# A nanobody against a chagasin-like domain

The surface covered by this nanobody was a face of β-strands rich in aromatic side chains, bordered by a short helical turn and a tryptophan-bearing loop. It belonged to a proteinase inhibitor I42 chagasin domain-containing protein from the PVC group. All structures and binding effects described here were model predictions, not experimental findings.

Target sequence: MTLVAALAAFFSACSTAGGKSGGSFTEADSGKTFETSPGAAFDIHLKGNYTTGYSWNIASCDKNIIQPAGSKYTPSQPQRVGSGGIHHYTFNIVGKGQTTLKITYHRVWEKDVTPAQTFTLQIISK

Starting nanobody: EVQLVESGGGLVQAGGSLRLSCVASGIDISDNWLAWYRQPPGNERDWVATIFPGYTHYADSVKGRFTVSRDNAKNTLYLQMNSLEPEDTATYYCWDPWTNIWGQGTLVTVSS

Modelled complex:
Amino acid sequence: MTLVAALAAFFSACSTAGGKSGGSFTEADSGKTFETSPGAAFDIHLKGNYTTGYSWNIASCDKNIIQPAGSKYTPSQPQRVGSGGIHHYTFNIVGKGQTTLKITYHRVWEKDVTPAQTFTLQIISK
Amino acid sequence: EVQLVESGGGLVQAGGSLRLSCVASGIDISDNWLAWYRQPPGNERDWVATIFPGYTHYADSVKGRFTVSRDNAKNTLYLQMNSLEPEDTATYYCWDPWTNIWGQGTLVTVSS
Repeated sequence: MTLVAALAAFFSACSTAGGKSGGSFTEADSGKTFETSPGAAFDIHLKGNYTTGYSWNIASCDKNIIQPAGSKYTPSQPQRVGSGGIHHYTFNIVGKGQTTLKITYHRVWEKDVTPAQTFTLQIISK
Repeated sequence: EVQLVESGGGLVQAGGSLRLSCVASGIDISDNWLAWYRQPPGNERDWVATIFPGYTHYADSVKGRFTVSRDNAKNTLYLQMNSLEPEDTATYYCWDPWTNIWGQGTLVTVSS
């Protein structure tokens, strides 16, 4: 039920920047660069299964450029605990500059363990 | 900005109960996950529990004795601690893993 997120997919016609519409990214987009401008928003959809104790956690970003706007989890099978699902993360572009958004998939109580997955997105906000 | 404020700590006798609160602002706890940690005197912080929408993970040492719950209207996370033991003595922290923000902590002392 994220109709707002569906709007993130268009990039045509009278765009104000090369990507004025927000982006919608998944694991497959890790390592990409997103060119944008203040006032835009984007969302990231990442698979996860929190019944295993794993969660996606922001490891680094420049909060003067991007800020988290919301998060939501949609289970794949709502009646079946442990089925996994999709984490939906929304961010706002709040400033100009360049930053790398890094999000890691790990159990927060396990110390000094390499994350099971890492997602990165290079943000260039002009 | 995210802020977390713990309260409810104090001195309690072994076998007793105590309810801790974590009031959140800047984050909607109904859509997010939060965690309880504790730091025993002279030791590192230990994980206690993580509450997700619809599911809670507990450390083995507290299963059956501690229960996490929330009041979404008050944006508040609770930790109900029953059958307390002296080894539960610690400063208890609420943590937002998404933003990596910790509360200030609330001290629980369990006397024998």

Numbering runs sequentially along each chain, without an antibody scheme. At the outset, the binder's CDR2 lay against target Y50 and T51, its framework met target V108 and W109, and its CDR3 placed W98 among target I58, P68, Y89, F91 and I103. Every mutation below was in the binder, and each mutant was compared with the parent sequence, the best design up to that point.

## 1. Positions 52, 55 and 99

This mutant changed F to I at position 52, Y to R at position 55 and T to Q at position 99. Both aromatics had rested on target Y50, while the threonine grazed target K63. If tested, it would be expected to fall far behind the parent sequence. The model could not place it reliably, so any role for the lost rings remained conjecture.

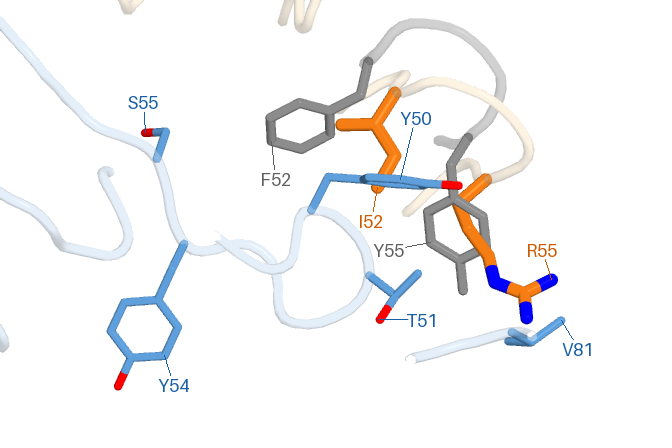
Y to R at position 55 and F to I at position 52 near target Y50, T51 and S55, with old side chains gray, new ones orange and target residues blue. Throughout, dashed lines are the polar contacts of just the one model drawn; some don't hold up in repeat predictions, and the text doesn't count them.

## 2. Positions 33 and 97

Here W went to D at position 33, and P to T at position 97. The tryptophan had lain on target S55 and Y89, and the proline had only brushed target N57. The model suggested greatly enhanced recognition, and this became the parent sequence. Binder D33 hydrogen-bonded to target Y50, while binder T97 bonded to target N57 and packed against V108. Either mutation could have driven the gain.

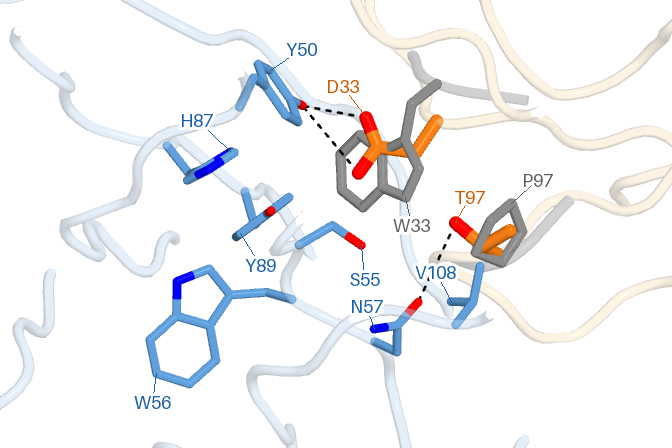
W to D at position 33 and P to T at position 97, with target Y50, N57, Y89 and V108.

## 3. Positions 33, 55 and 100

The mutations were D to N at position 33, Y to R at position 55 and N to A at position 100. The first two residues had contacted target Y50, and the third had skimmed target I58. The result was a large loss of predicted affinity, with no dependable binding mode. Arginine at position 55 was shared with the first mutant, which made it a suspect, though it was never isolated.

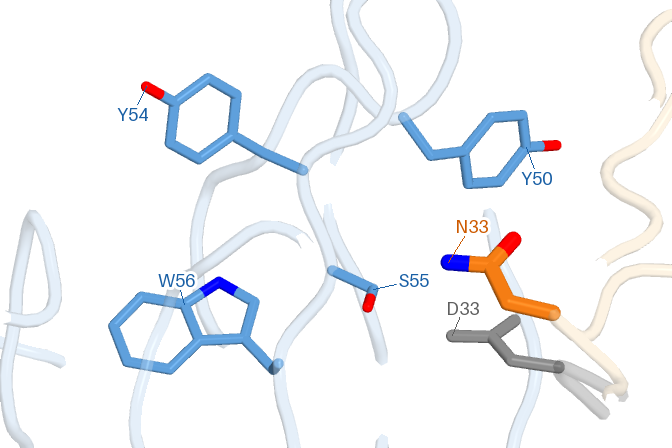
D to N at position 33, with target Y50, Y54, S55 and W56.

## 4. Positions 55, 99 and 100

This mutant took Y to F at position 55, T to V at position 99 and N to S at position 100. The tyrosine had covered target Y50 and T51, the threonine had met P68, and the asparagine had hardly reached I58. Scoring suggested much poorer binding. The ring and the valine kept those contacts, and positions 99 and 100 gained backbone hydrogen bonds to target K63. Elsewhere, binder D31 and D33 lost contacts with target K72 and Y50, so an unfavorable shift in CDR1 was plausible.

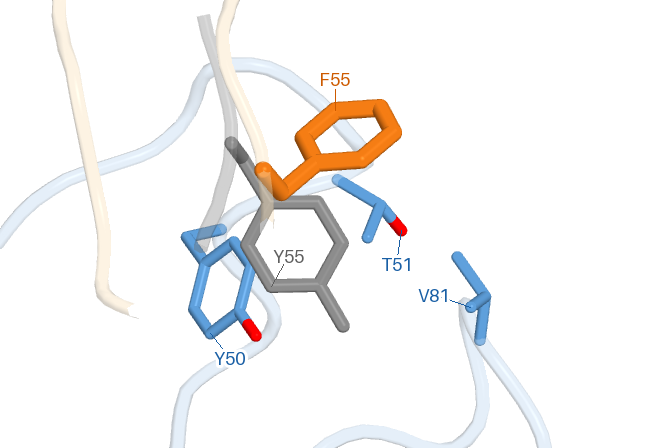
Y to F at position 55, with target Y50, T51 and V81.

## 5. Position 57

Changing H to K at position 57 replaced a ring that bonded to the backbone of target Y50 and packed on G53 and W109. In a test, this mutant would be expected to trail the parent sequence. The lysine kept only target W109, and in this background the lost hydrogen bond probably went uncompensated.

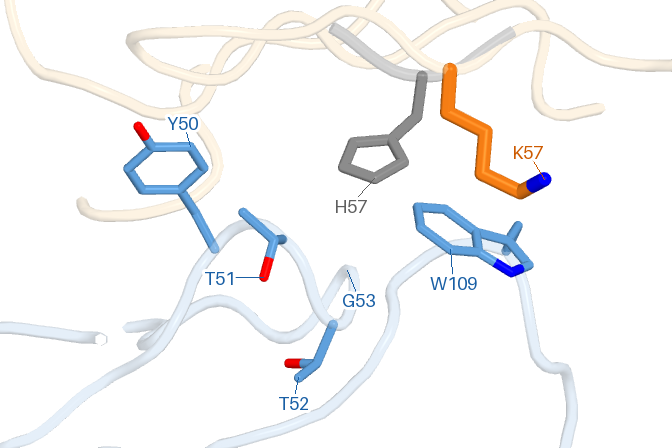
H to K at position 57, with target Y50, G53 and W109.

## 6. Position 53

The mutation P to L at position 53 altered a residue resting on target Y50. The model suggested that it hindered recognition. Leucine reached target Y73 as well, but binder D33 and H57 both lost their hydrogen bonds to target Y50. Proline's rigidity may have helped keep that region in register.

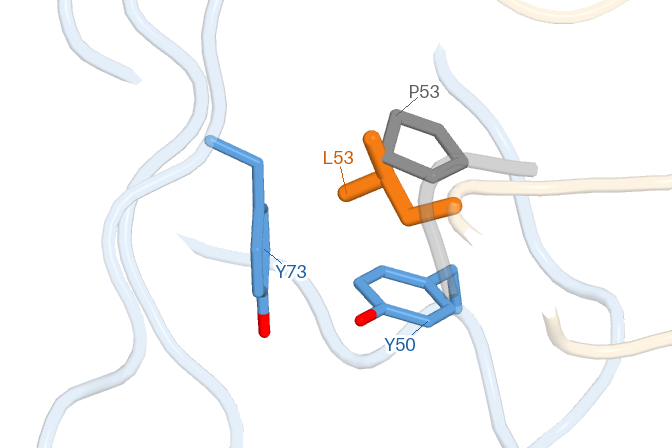
P to L at position 53, with target Y50 and Y73.

## 7. Positions 54 and 98

Next came G to A at position 54 and W to F at position 98. The glycine had no stable contact, whereas the tryptophan touched target W56, N57, I58, Y89, F91 and I103. Predicted affinity fell. Phenylalanine retained all of these but N57, and alanine engaged target Y50, while binder D33 let go of it. That exchange may have been costly, but the two mutations could not be separated.

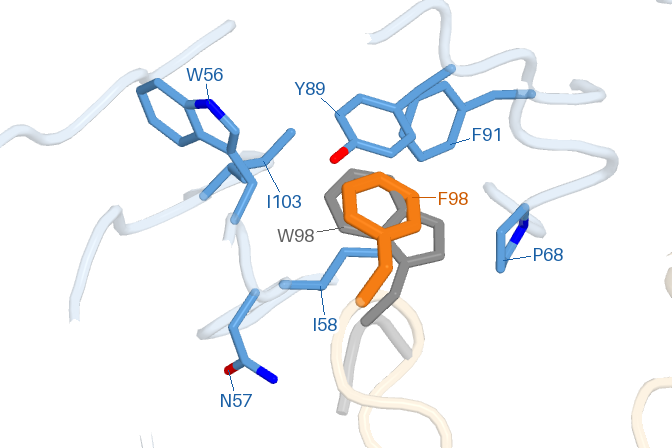
W to F at position 98, with target W56, I58, Y89, F91 and I103.

## 8. Position 98

With W to I at position 98, the same tryptophan was changed alone. Besides filling that hydrophobic patch, it had paired its backbone with target I58. Scoring pointed to poorer binding. Isoleucine touched only target S71 and Y89 and lost the backbone pairing, which suggested that a short, branched side chain could not substitute for a broad ring.

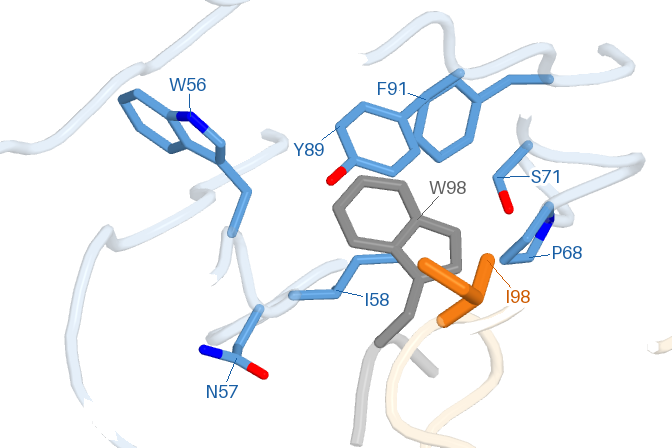
W to I at position 98, with target I58, S71, Y89 and F91.

## 9. Positions 52 and 98

This mutant combined F to I at position 52 with W to S at position 98, replacing rings that sat on target Y50, G53 and S55 and in the hydrophobic patch, respectively. It was predicted to finish far behind the parent sequence. Isoleucine kept its predecessor's partners. Serine preserved the backbone pairing with target I58 but packed only on Y89, so the vacated patch was the likelier cause.

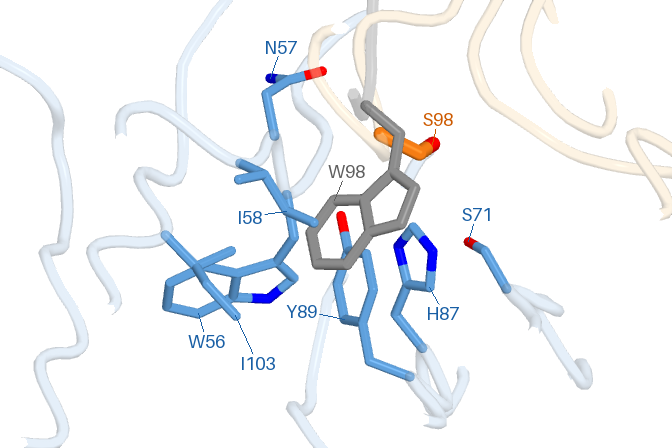
W to S at position 98, with target W56, I58, Y89 and I103.

## 10. Positions 50 and 52

Here T became R at position 50, and F became E at position 52. The threonine had lightly touched target V108 and W109, and the phenylalanine had packed on target Y50, G53 and S55. The model suggested severely impaired recognition and found no convincing pose. Burying two charges against uncharged surface would be expensive, though no contacts were available to support that explanation.

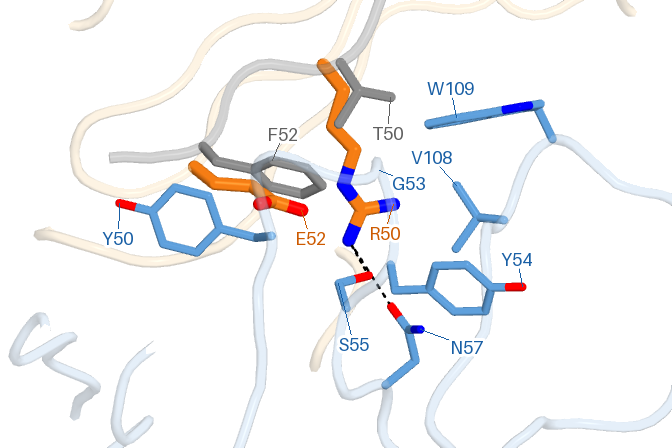
F to E at position 52 and T to R at position 50, with target Y50, S55, V108 and W109.

## 11. Position 31

The mutation D to Y at position 31 replaced a residue that formed a salt bridge with target K72 and a backbone hydrogen bond to S71. Predicted affinity dropped sharply. Tyrosine merely grazed both, and binder D33 lost target Y50. The carboxylate had probably helped anchor CDR1.

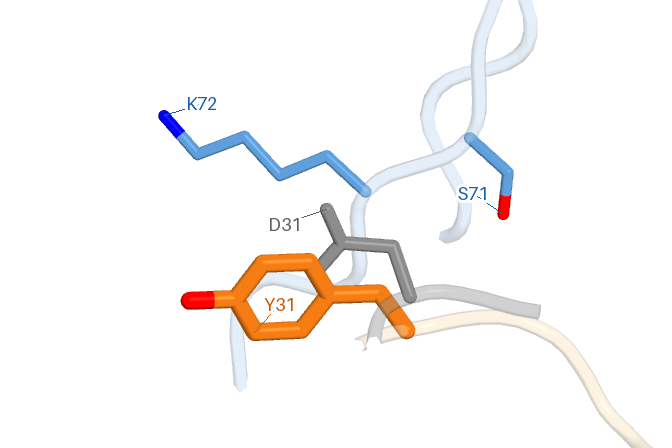
D to Y at position 31, with target S71 and K72.

## 12. Position 31

Changing D to L at position 31 put an aliphatic side chain in place of the same partner of target S71 and K72. Scoring indicated much poorer binding. Leucine kept the backbone bond to target S71 but lost K72, and binder D33 again left target Y50. Aspartate's charge and polarity therefore seemed to matter beyond its backbone contact.

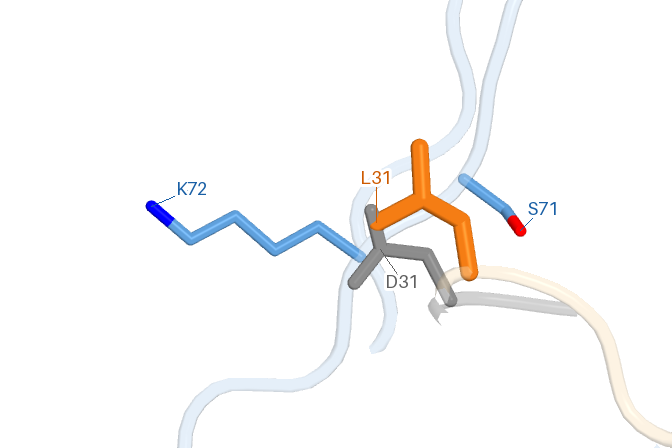
D to L at position 31, with target S71 and K72.

## 13. Positions 33, 57 and 98

This mutant carried D to W at position 33, H to K at position 57 and W to F at position 98. The first two residues had hydrogen-bonded to target Y50, and the third had occupied the hydrophobic patch. If tested, it would be expected to beat the parent sequence, which it replaced.

The restored tryptophan spread over target Y50, G53, Y54 and S55, and lysine rested on W109. Phenylalanine shifted toward target P68, G70 and S71 while keeping I58, Y89 and F91. Binder D31 also gained a bond to the backbone of target Y73. The lysine and phenylalanine had each appeared in less favorable mutants, so their value apparently depended on context.

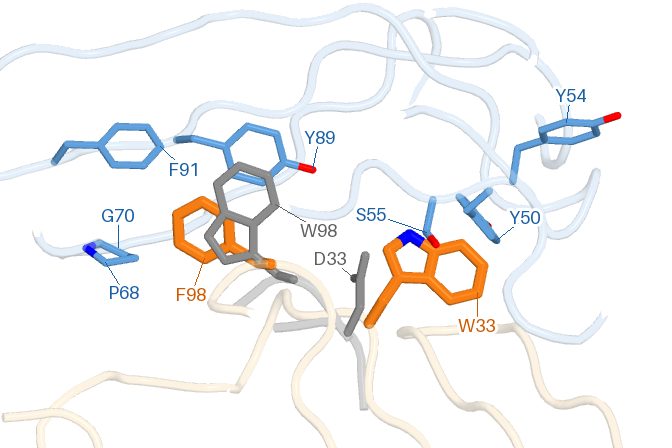
W to F at position 98 and D to W at position 33, with target Y50, Y54, P68, Y89 and F91.

## 14. Positions 33 and 55

The mutations were W to S at position 33 and Y to L at position 55. Both rings had touched target Y50 and G53, with the tyrosine also reaching T51 and W109. The model suggested weaker recognition. Serine made no lasting contact, and leucine kept only target Y50 and T51, so reduced coverage was the likely cost.

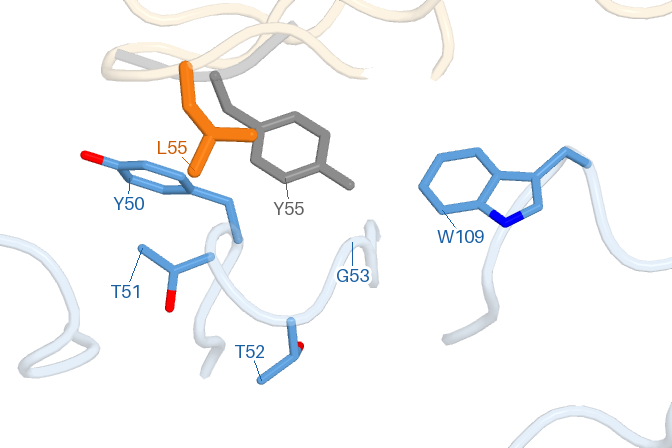
Y to L at position 55, with target Y50, T51, G53 and W109.

## 15. Positions 55 and 99

Here Y went to D at position 55, and T to A at position 99. The tyrosine had spanned target Y50, T51, G53 and W109, and the threonine had leaned on P68. The predicted loss of affinity was large. Alanine still touched target P68, but aspartate found no steady partner, making position 55 the more probable cause.

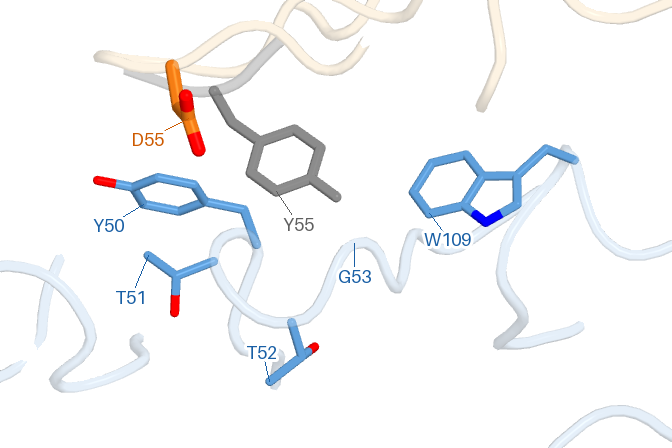
Y to D at position 55, with target Y50, T51, G53 and W109.

## 16. Positions 31 and 52

This mutant changed D to W at position 31 and F to H at position 52. The aspartate had bonded to target S71 and Y73 and packed on K72, while the phenylalanine met target Y50, Y73 and H87. Scoring suggested poorer binding. Tryptophan lay on target K72 and Y73 without the hydrogen bonds, and histidine kept only Y50. Either loss could have contributed.

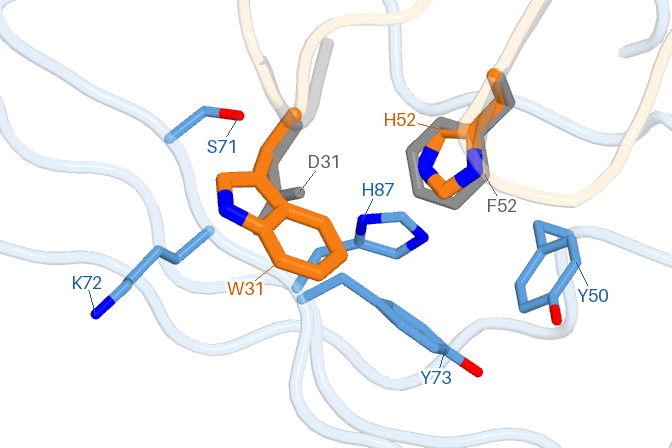
D to W at position 31 and F to H at position 52, with target Y50, K72, Y73 and H87.

## 17. Position 97

The mutation T to V at position 97 swapped a hydroxyl for a methyl group. The threonine had bonded to target N57 and paired its backbone with I58. The mutant was predicted to come out ahead, and it became the parent sequence. Valine bonded to target N57 through its backbone and packed on V108, while binder F98 picked up target W56 and I103. A nonpolar branch probably suited target V108 and helped seat the neighboring ring.

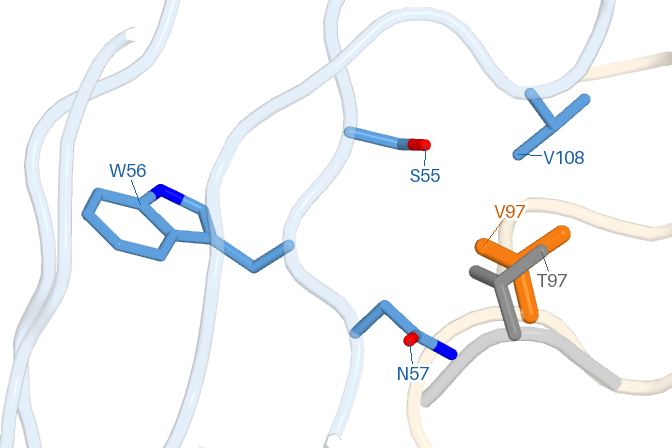
T to V at position 97, with target W56, N57 and V108.

## 18. Positions 52, 54 and 99

The mutations were F to L at position 52, G to N at position 54 and T to V at position 99. The ring had touched target Y50, Y73 and H87, the glycine had grazed Y50, and the threonine had met P68. The model suggested greatly hindered recognition. Contacts at positions 54 and 99 persisted, but leucine held only target Y50, and binder D31 also lost target Y73. Losing the grip on Y73 may have been responsible.

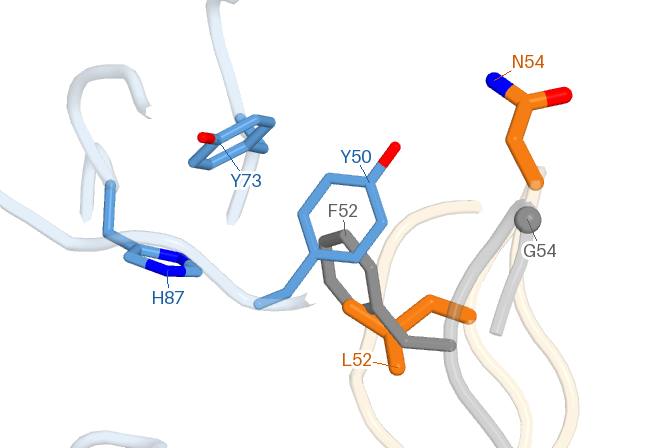
F to L at position 52 and G to N at position 54, with target Y50, Y73 and H87.

## 19. Position 32

Changing N to T at position 32 altered a residue that scarcely reached target S71. Predicted affinity was about equal, and the parent sequence was kept. Threonine was just as peripheral, which probably explained the indifference, although binder D31 stopped packing on target Y73.

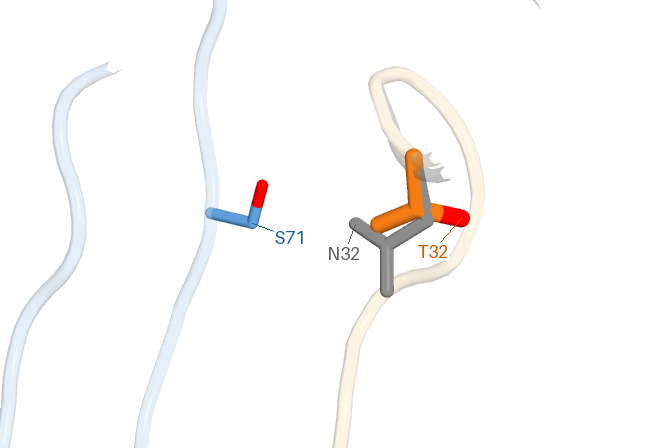
N to T at position 32, with target S71.

## What this target wants from a binder

The best design was mutant 17. It had a confidently modelled interface and was predicted to bind far better than the start, from which it differed by H to K at position 57, P to V at position 97 and W to F at position 98.

Final nanobody: EVQLVESGGGLVQAGGSLRLSCVASGIDISDNWLAWYRQPPGNERDWVATIFPGYTKYADSVKGRFTVSRDNAKNTLYLQMNSLEPEDTATYYCWDVFTNIWGQGTLVTVSS

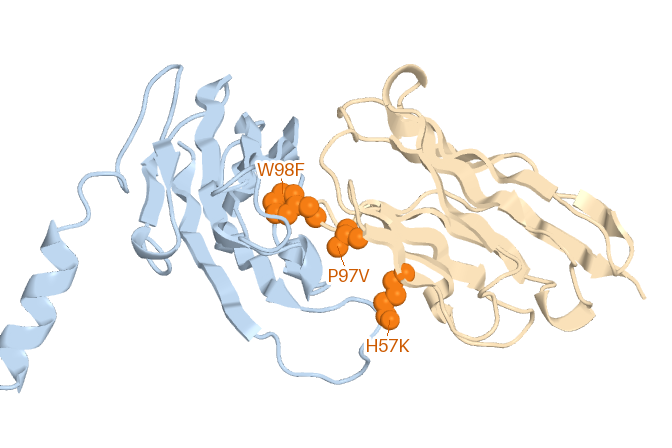
The final complex, with the target pale blue, the binder pale orange and side chains that differ from the start as orange spheres.

The predictions favored an aromatic ring at binder position 98, filling the patch of target W56, I58, Y89, F91 and I103, and valine over threonine at position 97, against target V108. Around target Y50, the best design had rings at binder positions 33, 52 and 55, although aspartate had served at position 33 in an earlier background. Aspartate was preferred at binder position 31, beside target K72 and Y73, and proline over leucine at position 53. Binder Y37, W47, T50, K57 and W95 held the target's V108 and W109 loop, with the lysine favored only alongside other mutations.

The predictions argued against a small or branched side chain at binder position 98 and a bulky, uncharged one at position 31. Every mutant that replaced binder F52 or Y55 also fared worse, by a wide margin whenever a charge went there, though those mutations were never tested alone.